Student: A helical face of this DUF6879 domain-containing protein from Actinomycetes presents an arginine that two glutamates and two tyrosines of an antibody Fv gather around. Here are the sequences, numbered sequentially along each chain.

Target: MPKSPALDRSLGSRLSLDAYRREFRTRQWEIRGQESWKLERQQHFKEPGFPSWEAFNRGDWSEALTLIEAERDYLYEFSAQAARLGIDLYRVRVVEEPLDPYLQWELHLLRLREECGELIRVVGPEDVAPYESAGRLPEVVTLGDSLLYEVLYDDDGVLDGAIRYSDRETVNRWTSFIRDLYAKGEELHLYFDRKIAALTPPV

Starting Fv: VH: QVQLVQSGAEVKKPGSSVKVSCKASGYLIVEDYINWVRQAPGQGLEWMGEIDPWRGSPYYNEKFKAKATITADKSTSTAYMELSSLRSEDTAVYYCAREFKDNGKYHLYWGQGTTVTVSS VL: DIQMTQSPSSLSASVGDRVTITCRASQDIDNLLNWYQQKPGKAPKLLIYYANKLQSGVPSRFSGSGSGTDFTFTISSLQPEDIATYFCQQFFNYTWTFGGGTKVEIK

Co-folded model of the target and the binder:
């Protein structure tokens, strides 16, 4: 019975990668006292230019973890700024098993984000399956009650811009949808300790 | 009120280098970008590059990539721009400008400028 | 690179006159454009951001309009203290590009 909220692309505006990055870095701070809700559905991305991902990608797991830890000061200050503005940052991460090697790496980064103040929960594919009869859920991030970005990736899984929506009904439906998924989710640190912490390096 | 205070005027010989500082009142926060802009005498403004002081990785205007080195020290709330191999055409006023997001509003504040004169 | 073409390069007007300055971008920059005032020997001062939003403390005789590629800056009633150079600036991508400036003088 449950249906995913629709993303009618005729209500959106296509942004190039550079336009998306520029706009987002400004608008993310314009939501004082509001929330940001992120849904991550894909099991694999590529992150060229991010040193820890590059170390992971070439097989240097020890260095990849060291470079994740090097992000701590930045992530702590990022979350402290959000807190000063009364902004709450929520993330739902869909995690399929058996675990994709990218996700094994990403969950270490997300664990650090959670330690620094981001509110992160994990859901399984069974939690999203009722909504995926017509296709996989999109990558989405909301900024307050006024903006939604459908985040776009190319065939290789590299970030490729976004579609921006400012239709309030669309933003509100997606915020409610991600919040409902979050309510079903397991807190990341609990999932991490149970499933991730003891894993050997990915092959 | 946010203020940016730049180091004083410099007179330099061709071939030397100069390092201009830009100190913010209060501390620099994450994604509080510091930009550098130059203005040659009687000319318009040229953007040289930016830095997020918490990431420490500058992004340059390609025109200035070989001339300028932009750095920041988050512990002292100070950004720096070093110009190498100075030539007479590098004579200009150099400004820093701070992007600042507060209470959901966009702000852009400028330093007072640093005059660099390159002469034999 | 995004080019900003500003006109006129200079103008002379009387106190009380309406002054209009335009900028044209070489590509669509949405509303990501600022207007500045610069007096001799001073740093630029932000007047208008996001094409049409008045910065705090800036007199209401200053205004901006436009989006996409064509932008207009207006001083509704020129005052003696408005003698300055005015310029636009795009910030659509990671770079900034400034217009060439418009020198405003009182006749």
């Amino acid at each position: 019975m449950p249906k995913s909220p629709a993303l009618d692309r005729s209500l959106g505006s296509r942004l190039s990668l550079d336009a998306y990055r520029r706009e987002f870095r400004t608008r993310q701070w314009e939501i004082r006292g509001q929330e940001s809700w992120k849904l991550e559905r894909q099991q694999h991305f590529k992150e060229p230019g991010f040193p820890s991902w590059e170390a992971f990608n070439r097989g240097d797991w020890s260095e990849a973890l060291t470079l994740i830890e090097a992000e701590r000061d930045y992530l702590y200050e990022f979350s402290a700024q959000a807190a000063r503005l009364g902004i709450d940052l929520y993330r739902v991460r869909v995690v399929e098993e058996p675990l994709d090697p990218y996700l094994q790496w990403e969950l270490h980064l997300l664990r650090l984000r959670e330690e620094c103040g981001e509110l992160i929960r994990v859901v399984g594919p069974e939690d999203v399956a009722p909504y995926e009869s017509a296709g996989r859920l999109p990558e989405v991030v909301t900024l307050g009650d006024s903006l939604l970005y459908e985040v776009l990736y190319d065939d290789d899984g590299v970030l490729d811009g976004a579609i921006r929506y400012s239709d309030r009904e669309t933003v509100n439906r997606w915020t409610s949808f991600i919040r409902d998924l979050y309510a079903k989710g397991e807190e990341l640190h609990l999932y991490f300790d149970r499933k991730i912490a003891a894993l050997t390096p990915p092959v | 009120q946010v203020q940016l205070v730049q180091s004083g005027a410099e007179v330099k010989k061709p071939g030397s280098s100069v390092k201009v500082s830009c100190k913010a009142s209060g501390y620099l926060i994450v994604e509080d970008y510091i930009n550098w802009v130059r203005q040659a005498p009687g000319q318009g403004l040229e953007w040289m590059g930016e830095i997020d002081p918490w990431r420490g990785s500058p992004y340059y205007n390609e025109k200035f990539k070989a001339k300028a080195t932009i750095t920041a020290d988050k512990s002292t709330s100070t950004a720096y721009m070093e110009l190498s191999s100075l030539r007479s055409e590098d004579t200009a006023v150099y400004y820093c400008a701070r992007e600042f997001k507060d209470n959901g509003k966009y702000h852009l504040y400028w330093g007072q400028g640093t005059t660099v004169t390159v002469s034999s | 690179d995004i080019q900003m073409t500003q006109s006129p390069s200079s103008l002379s007007a009387s106190v009380g006159d309406r002054v209009t300055i335009t900028c044209r971008a070489s590509q669509d920059i949405d509303n990501l454009l600022n207007w500045y005032q610069q007096k001799p020997g001073k740093a630029p001062k932000l007047l208008i951001y996001y094409a049409n939003k008045l910065q705090s403390g800036v007199p209401s005789r200053f205004s901006g309009s436009g989006s996409g590629t064509d932008f207009t800056f207006t001083i509704s009633s020129l005052q003696p203290e408005d003698i300055a150079t005015y310029f636009c600036q795009q910030f659509f991508n990671y770079t900034w590009t400034f217009g060439g400036g418009t020198k405003v003088e009182i006749k």

How should I read this site?

Tutor: That arginine is the target's R25. It lies among other charged residues, including R22, E23 and R27, with a second helix contributing Y74 and E77. The structures are predictions, and every change in binding is a computational estimate, not a measurement.

Student: What does heavy-chain N103D, in CDR-H3, do?

Tutor: It is predicted to bind more tightly, and becomes the parent sequence. The asparagine hydrogen-bonds to and rests against the target's R32, whereas the aspartate only grazes R32 and L85. A negative charge near an arginine may help, but the contacts themselves don't explain the gain.

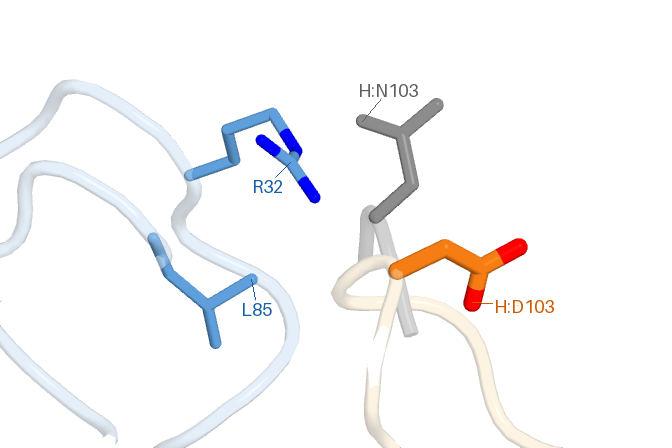
Heavy-chain N103D beside the target's R32 and L85, with the old side chain in gray, the new one in orange and target residues in blue. Throughout, dashed lines are the polar contacts of just the one model drawn; the discussion ignores those that don't recur across predictions.

Student: And heavy-chain I29F+E31D+W54F+D103N?

Tutor: This mutant is predicted to bind far more weakly, so the parent sequence stays. In CDR-H1, the parent's I29 leans on the target's Q81, and E31 hydrogen-bonds to the target's Q28 and Y74. W54, in CDR-H2, covers the target's D73 and E77. The mutant cannot be placed reliably, so its contacts are unknown. Reshaping both hydrophobic side chains may spoil the fit, but no single mutation can be blamed.

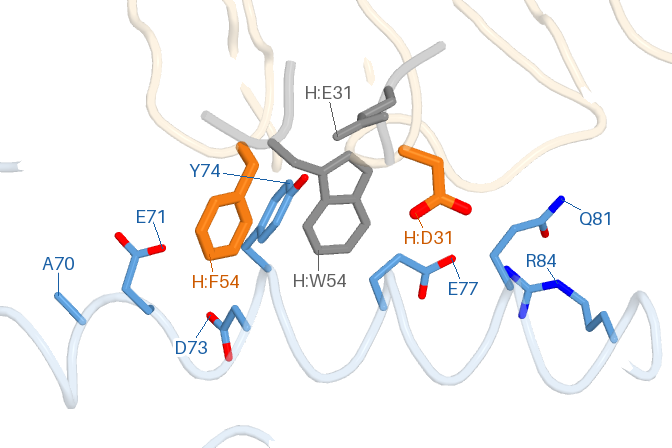
Heavy-chain W54F and E31D, laid onto the parent's pose, near the target's D73, Y74, E77 and Q81.

Student: How about heavy-chain Y33L+G104R+Y106F with light-chain F91M?

Tutor: Much weaker binding is predicted, again with no trustworthy placement. Three aromatic contacts are at stake: heavy-chain Y33 on the target's R25, heavy-chain Y106 on its T26, and light-chain F91 on its R22. Rings lie well against arginine, and leucine and methionine lack that flat face. Heavy-chain G104R also brings bulk and positive charge near the target's R32. Any of these could contribute.

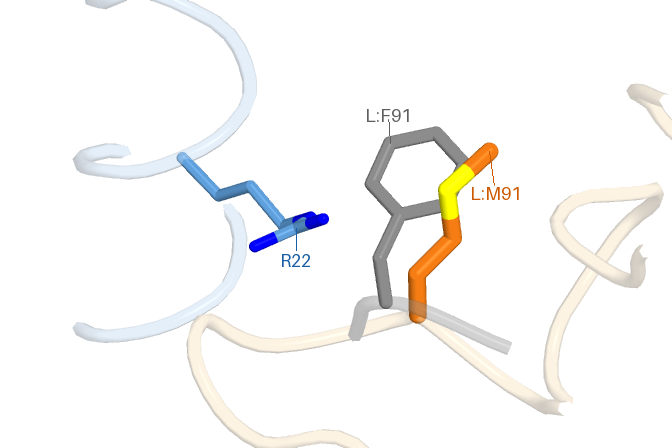
Light-chain F91M beside the target's R22.

Student: What happens with light-chain D30N alone, in CDR-L1?

Tutor: It is predicted to bind more weakly and is dropped. The aspartate forms a salt bridge with the target's R164, although it also sits near the like-charged E23. Asparagine only brushes R164. With no other acid at light-chain position 30 or 31, losing the bridge seems to cost more than relieving the repulsion gains.

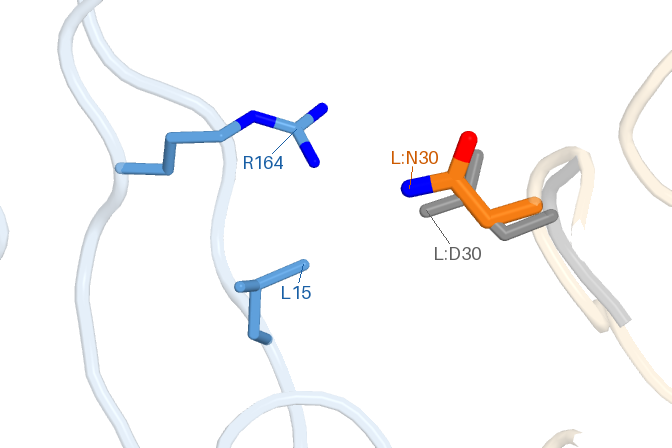
Light-chain D30N with the target's L15 and R164.

Student: What about heavy-chain E31D with light-chain D30N+N31D+F92Y?

Tutor: The combination is predicted to bind more tightly, and all four mutations enter the parent sequence. The CDR-L1 acid moves one place along: light-chain N31 hardly reaches the target's R27, but D31 bridges both R27 and R164, while N30 carries no charge to repel the target's E23. The shorter heavy-chain D31 hydrogen-bonds to the target's Q28 and W29, where glutamate reaches Q28 and Y74. Light-chain Y92 stays on the target's A19.

Packing also appears between heavy-chain V30 and the target's W29, and between light-chain Y50 and its R27. The relocated charge is an appealing explanation, but the credit belongs to the set.

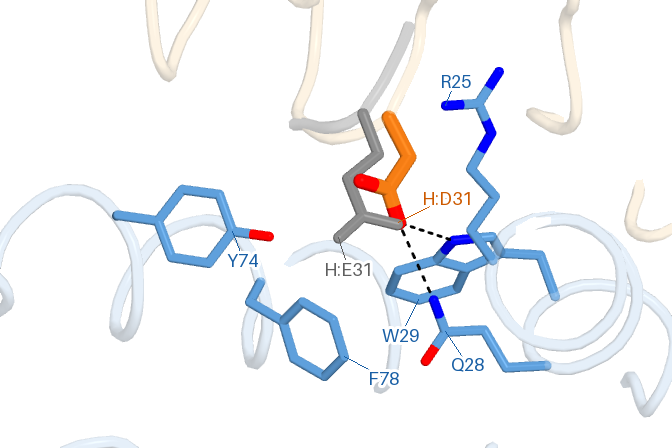
Heavy-chain E31D among the target's Q28, W29 and Y74.

Student: What does light-chain Y94L, in CDR-L3, change?

Tutor: Predicted binding gets tighter, so the leucine is carried forward. Both side chains lie against the target's D18, R21 and R22, which leaves the gain unexplained by contacts. Perhaps a smaller, nonpolar group settles more easily along the arginines' hydrocarbon stems.

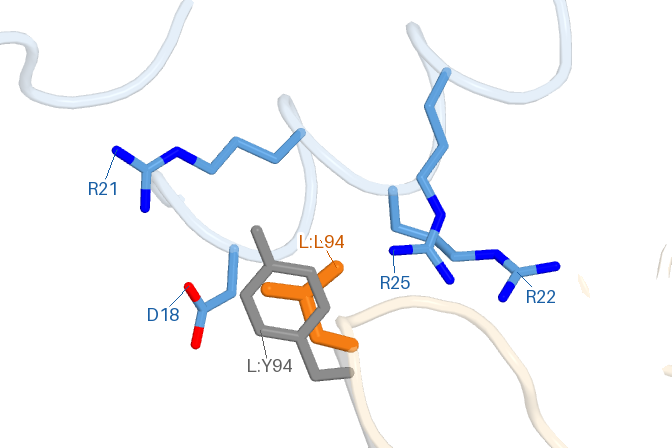
Light-chain Y94L against the target's D18, R21 and R22.

Student: And heavy-chain E99Y+K101R with light-chain N30D+Y50H?

Tutor: That mutant is predicted to bind much more weakly. Heavy-chain E99, in CDR-H3, forms salt bridges with the target's R22 and R25, while tyrosine finds no lasting partner. Heavy-chain R101 still touches the target's W29, but loses lysine's packing on T26 and its backbone hydrogen bond to Q81. In CDR-L2, light-chain H50 gives up tyrosine's hydrogen bond and packing with the target's E30.

Light-chain D30 regains the target's R164 along with the repulsion from E23, and heavy-chain D103 gains a bridge to the target's R32. I suspect the lost double salt bridge matters most, though nothing isolates it.

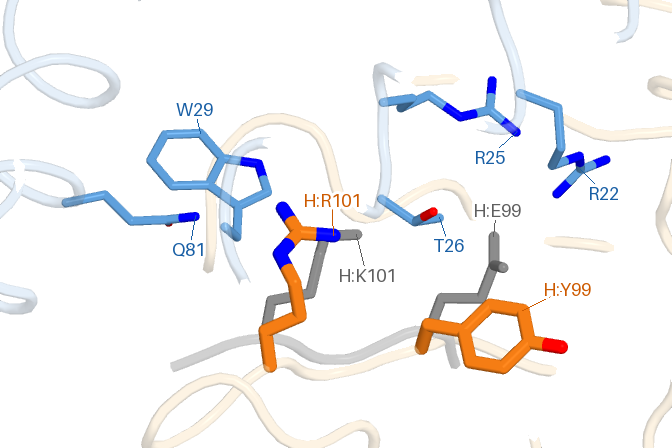
Heavy-chain K101R and E99Y with the target's R22, R25, T26, W29 and Q81.

Student: How does heavy-chain Y33H+D103F+Y106A with light-chain D31E fare?

Tutor: It is predicted to bind far more weakly, although several contacts look attractive. Heavy-chain H33 keeps the packing on the target's R25 and adds a hydrogen bond, and light-chain E31 bridges the target's R27 and R164, where the parent's aspartate now holds only R27.

However, heavy-chain F103 trades a backbone hydrogen bond to the target's R32 for packing, and heavy-chain A106 removes a ring lying lightly against the target's R22, T26 and E30. Light-chain Y92 and L94 also slip off the target's L15 and D18, respectively. The fit may have shifted, but the contacts don't clearly account for so large a drop.

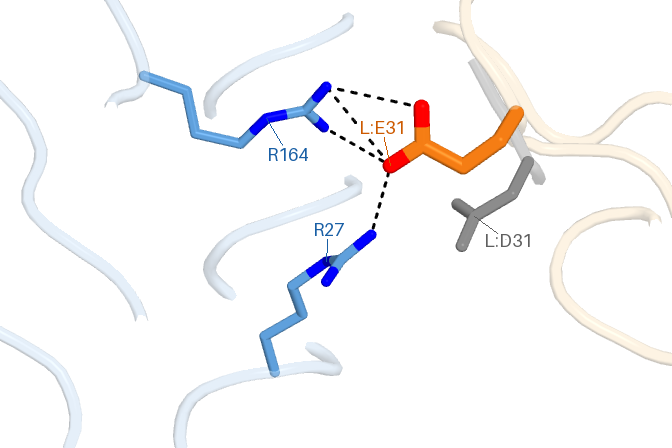
Light-chain D31E with the target's R27 and R164.

Student: What about heavy-chain E50L with light-chain L32A+Y92N+L94F?

Tutor: Here too the prediction is for much weaker binding, and the docking is too uncertain to read. In the parent sequence, heavy-chain E50 of CDR-H2 pairs with the target's R25, which leucine cannot do. Light-chain L32 rests on the target's E23 and light-chain Y92 on its L15 and A19, and both become smaller, while light-chain position 94 grows. Lost charge pairing and altered packing are both plausible causes.

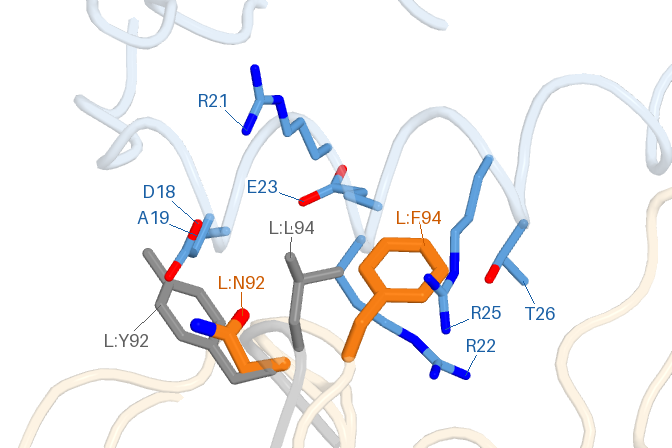
Light-chain Y92N and L94F, laid onto the parent's pose, near the target's D18, A19, R21 and R22.

Student: What if light-chain N30D is made by itself?

Tutor: The mutant is predicted to bind more weakly, so asparagine stays. It only skims the target's L15 and R164, whereas aspartate restores the R164 bridge and the close approach to E23. The reverse mutation is also unfavorable, but in a parent lacking light-chain D31. Together they suggest that this pair of positions needs one acid, and that a second doesn't repay the repulsion.

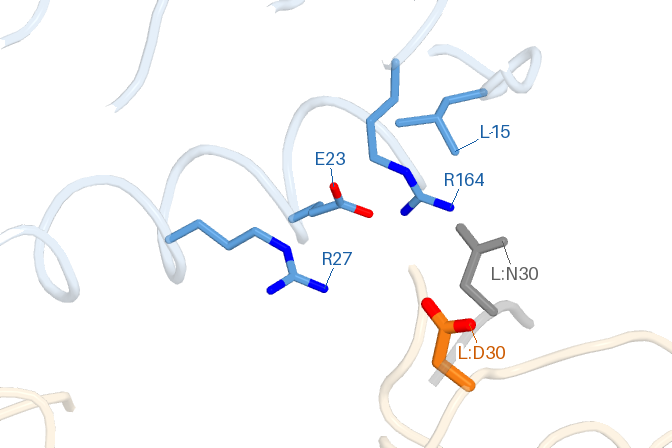
Light-chain N30D among the target's L15, E23, R27 and R164.

Student: And heavy-chain G104S, in CDR-H3?

Tutor: This small mutation is predicted to bind far more weakly. Glycine lightly touches the target's W29, E30, R32 and L85, while serine makes no stable contact. Heavy-chain E99 loses its bridge to the target's R25, and heavy-chain K101 leaves the target's W29 and Q81 to pair with E30. The loop probably depends on glycine's small size or backbone freedom to position its neighbors.

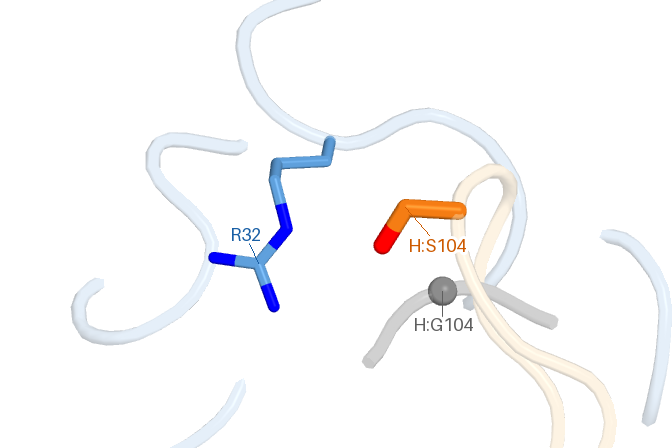
Heavy-chain G104S near the target's R32, with the old binder laid onto the new pose.

Student: How about heavy-chain D31E+R55L+D103N with light-chain D31E?

Tutor: Predicted binding is much weaker, and no dependable complex emerges. Heavy-chain R55, in CDR-H2, forms a salt bridge with the target's E71 and lies on Y74, and leucine cannot supply that charge. Heavy-chain D103N removes an acid near the target's R32. Lengthening the other two aspartates may disturb the heavy-chain hydrogen bonds to the target's Q28, W29 and Y74, and the light-chain bridge to its R27. These effects can't be separated.

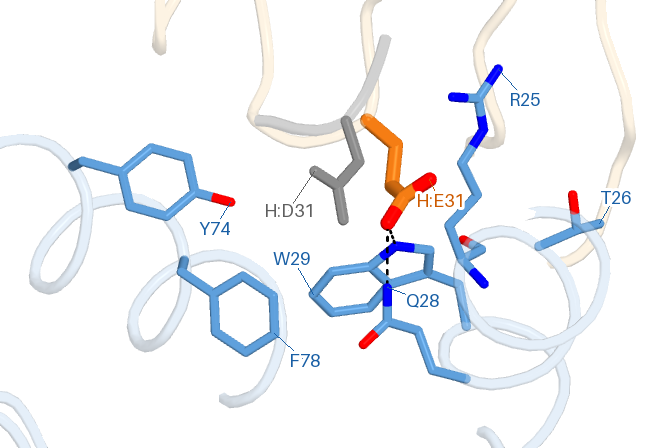
Heavy-chain D31E near the target's Q28, W29 and Y74.

Student: What does light-chain L32V, in CDR-L1, do?

Tutor: It is predicted to bind more weakly. Leucine rests on the target's E23, and the shorter valine apparently can't reach it. Light-chain Y50 also loses its hold on the target's E30, so the leucine may help brace that tyrosine.

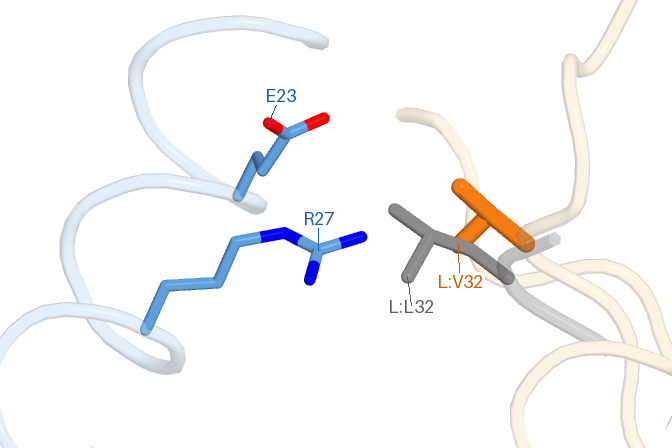
Light-chain L32V with the target's E23 and R27.

Student: And light-chain D31N?

Tutor: This one is predicted to bind far more weakly. The salt bridge to the target's R27 fades to a glancing touch. Light-chain Y50 stops packing on the target's E30, and heavy-chain K101 loses its backbone hydrogen bond to the target's Q81. Because asparagine is nearly the same size as aspartate, the charge is probably what matters.

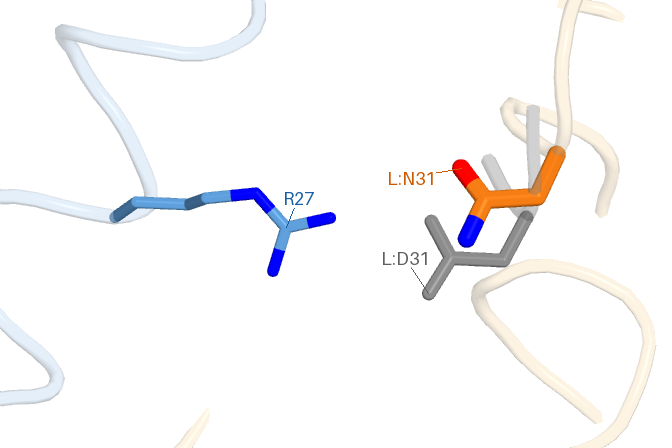
Light-chain D31N beside the target's R27.

Student: Which design comes out best overall?

Tutor: The one with heavy-chain E31D+N103D and light-chain D30N+N31D+F92Y+Y94L. It is predicted to bind far more tightly than the starting Fv, with a confidently modelled interface.

Its sequence is: VH: QVQLVQSGAEVKKPGSSVKVSCKASGYLIVDDYINWVRQAPGQGLEWMGEIDPWRGSPYYNEKFKAKATITADKSTSTAYMELSSLRSEDTAVYYCAREFKDDGKYHLYWGQGTTVTVSS VL: DIQMTQSPSSLSASVGDRVTITCRASQDINDLLNWYQQKPGKAPKLLIYYANKLQSGVPSRFSGSGSGTDFTFTISSLQPEDIATYFCQQFYNLTWTFGGGTKVEIK

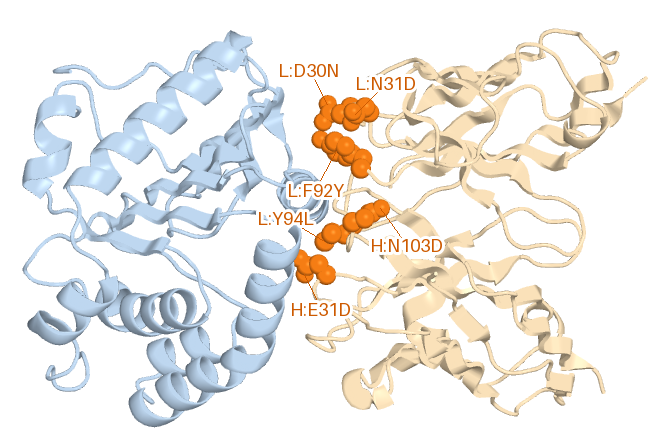
The whole final complex, with the target in pale blue, the binder in pale orange and side chains that differ from the start as orange spheres.

Student: So what does this target want from a binder?

Tutor: The predictions favor well-placed acids facing its arginines: heavy-chain E50 and E99 for R25, with E99 also serving R22, light-chain D31 for R27, and heavy-chain D103 near R32. Around them, they favor leucine at light-chain positions 32 and 94, a neutral asparagine at light-chain 30 once 31 is acidic, and glycine at heavy-chain 104.

The best design also keeps rings at heavy-chain Y33 and W54 and light-chain Y50, F91 and Y92, hydrogen bonds from heavy-chain D31, and heavy-chain R55 opposite the target's E71. These, like heavy-chain E50 and E99, change only in groups, so their individual worth is less certain.

The predictions argue against neutralizing light-chain D31, adding a second acid near the target's E23, shortening light-chain L32, or giving heavy-chain position 104 a side chain.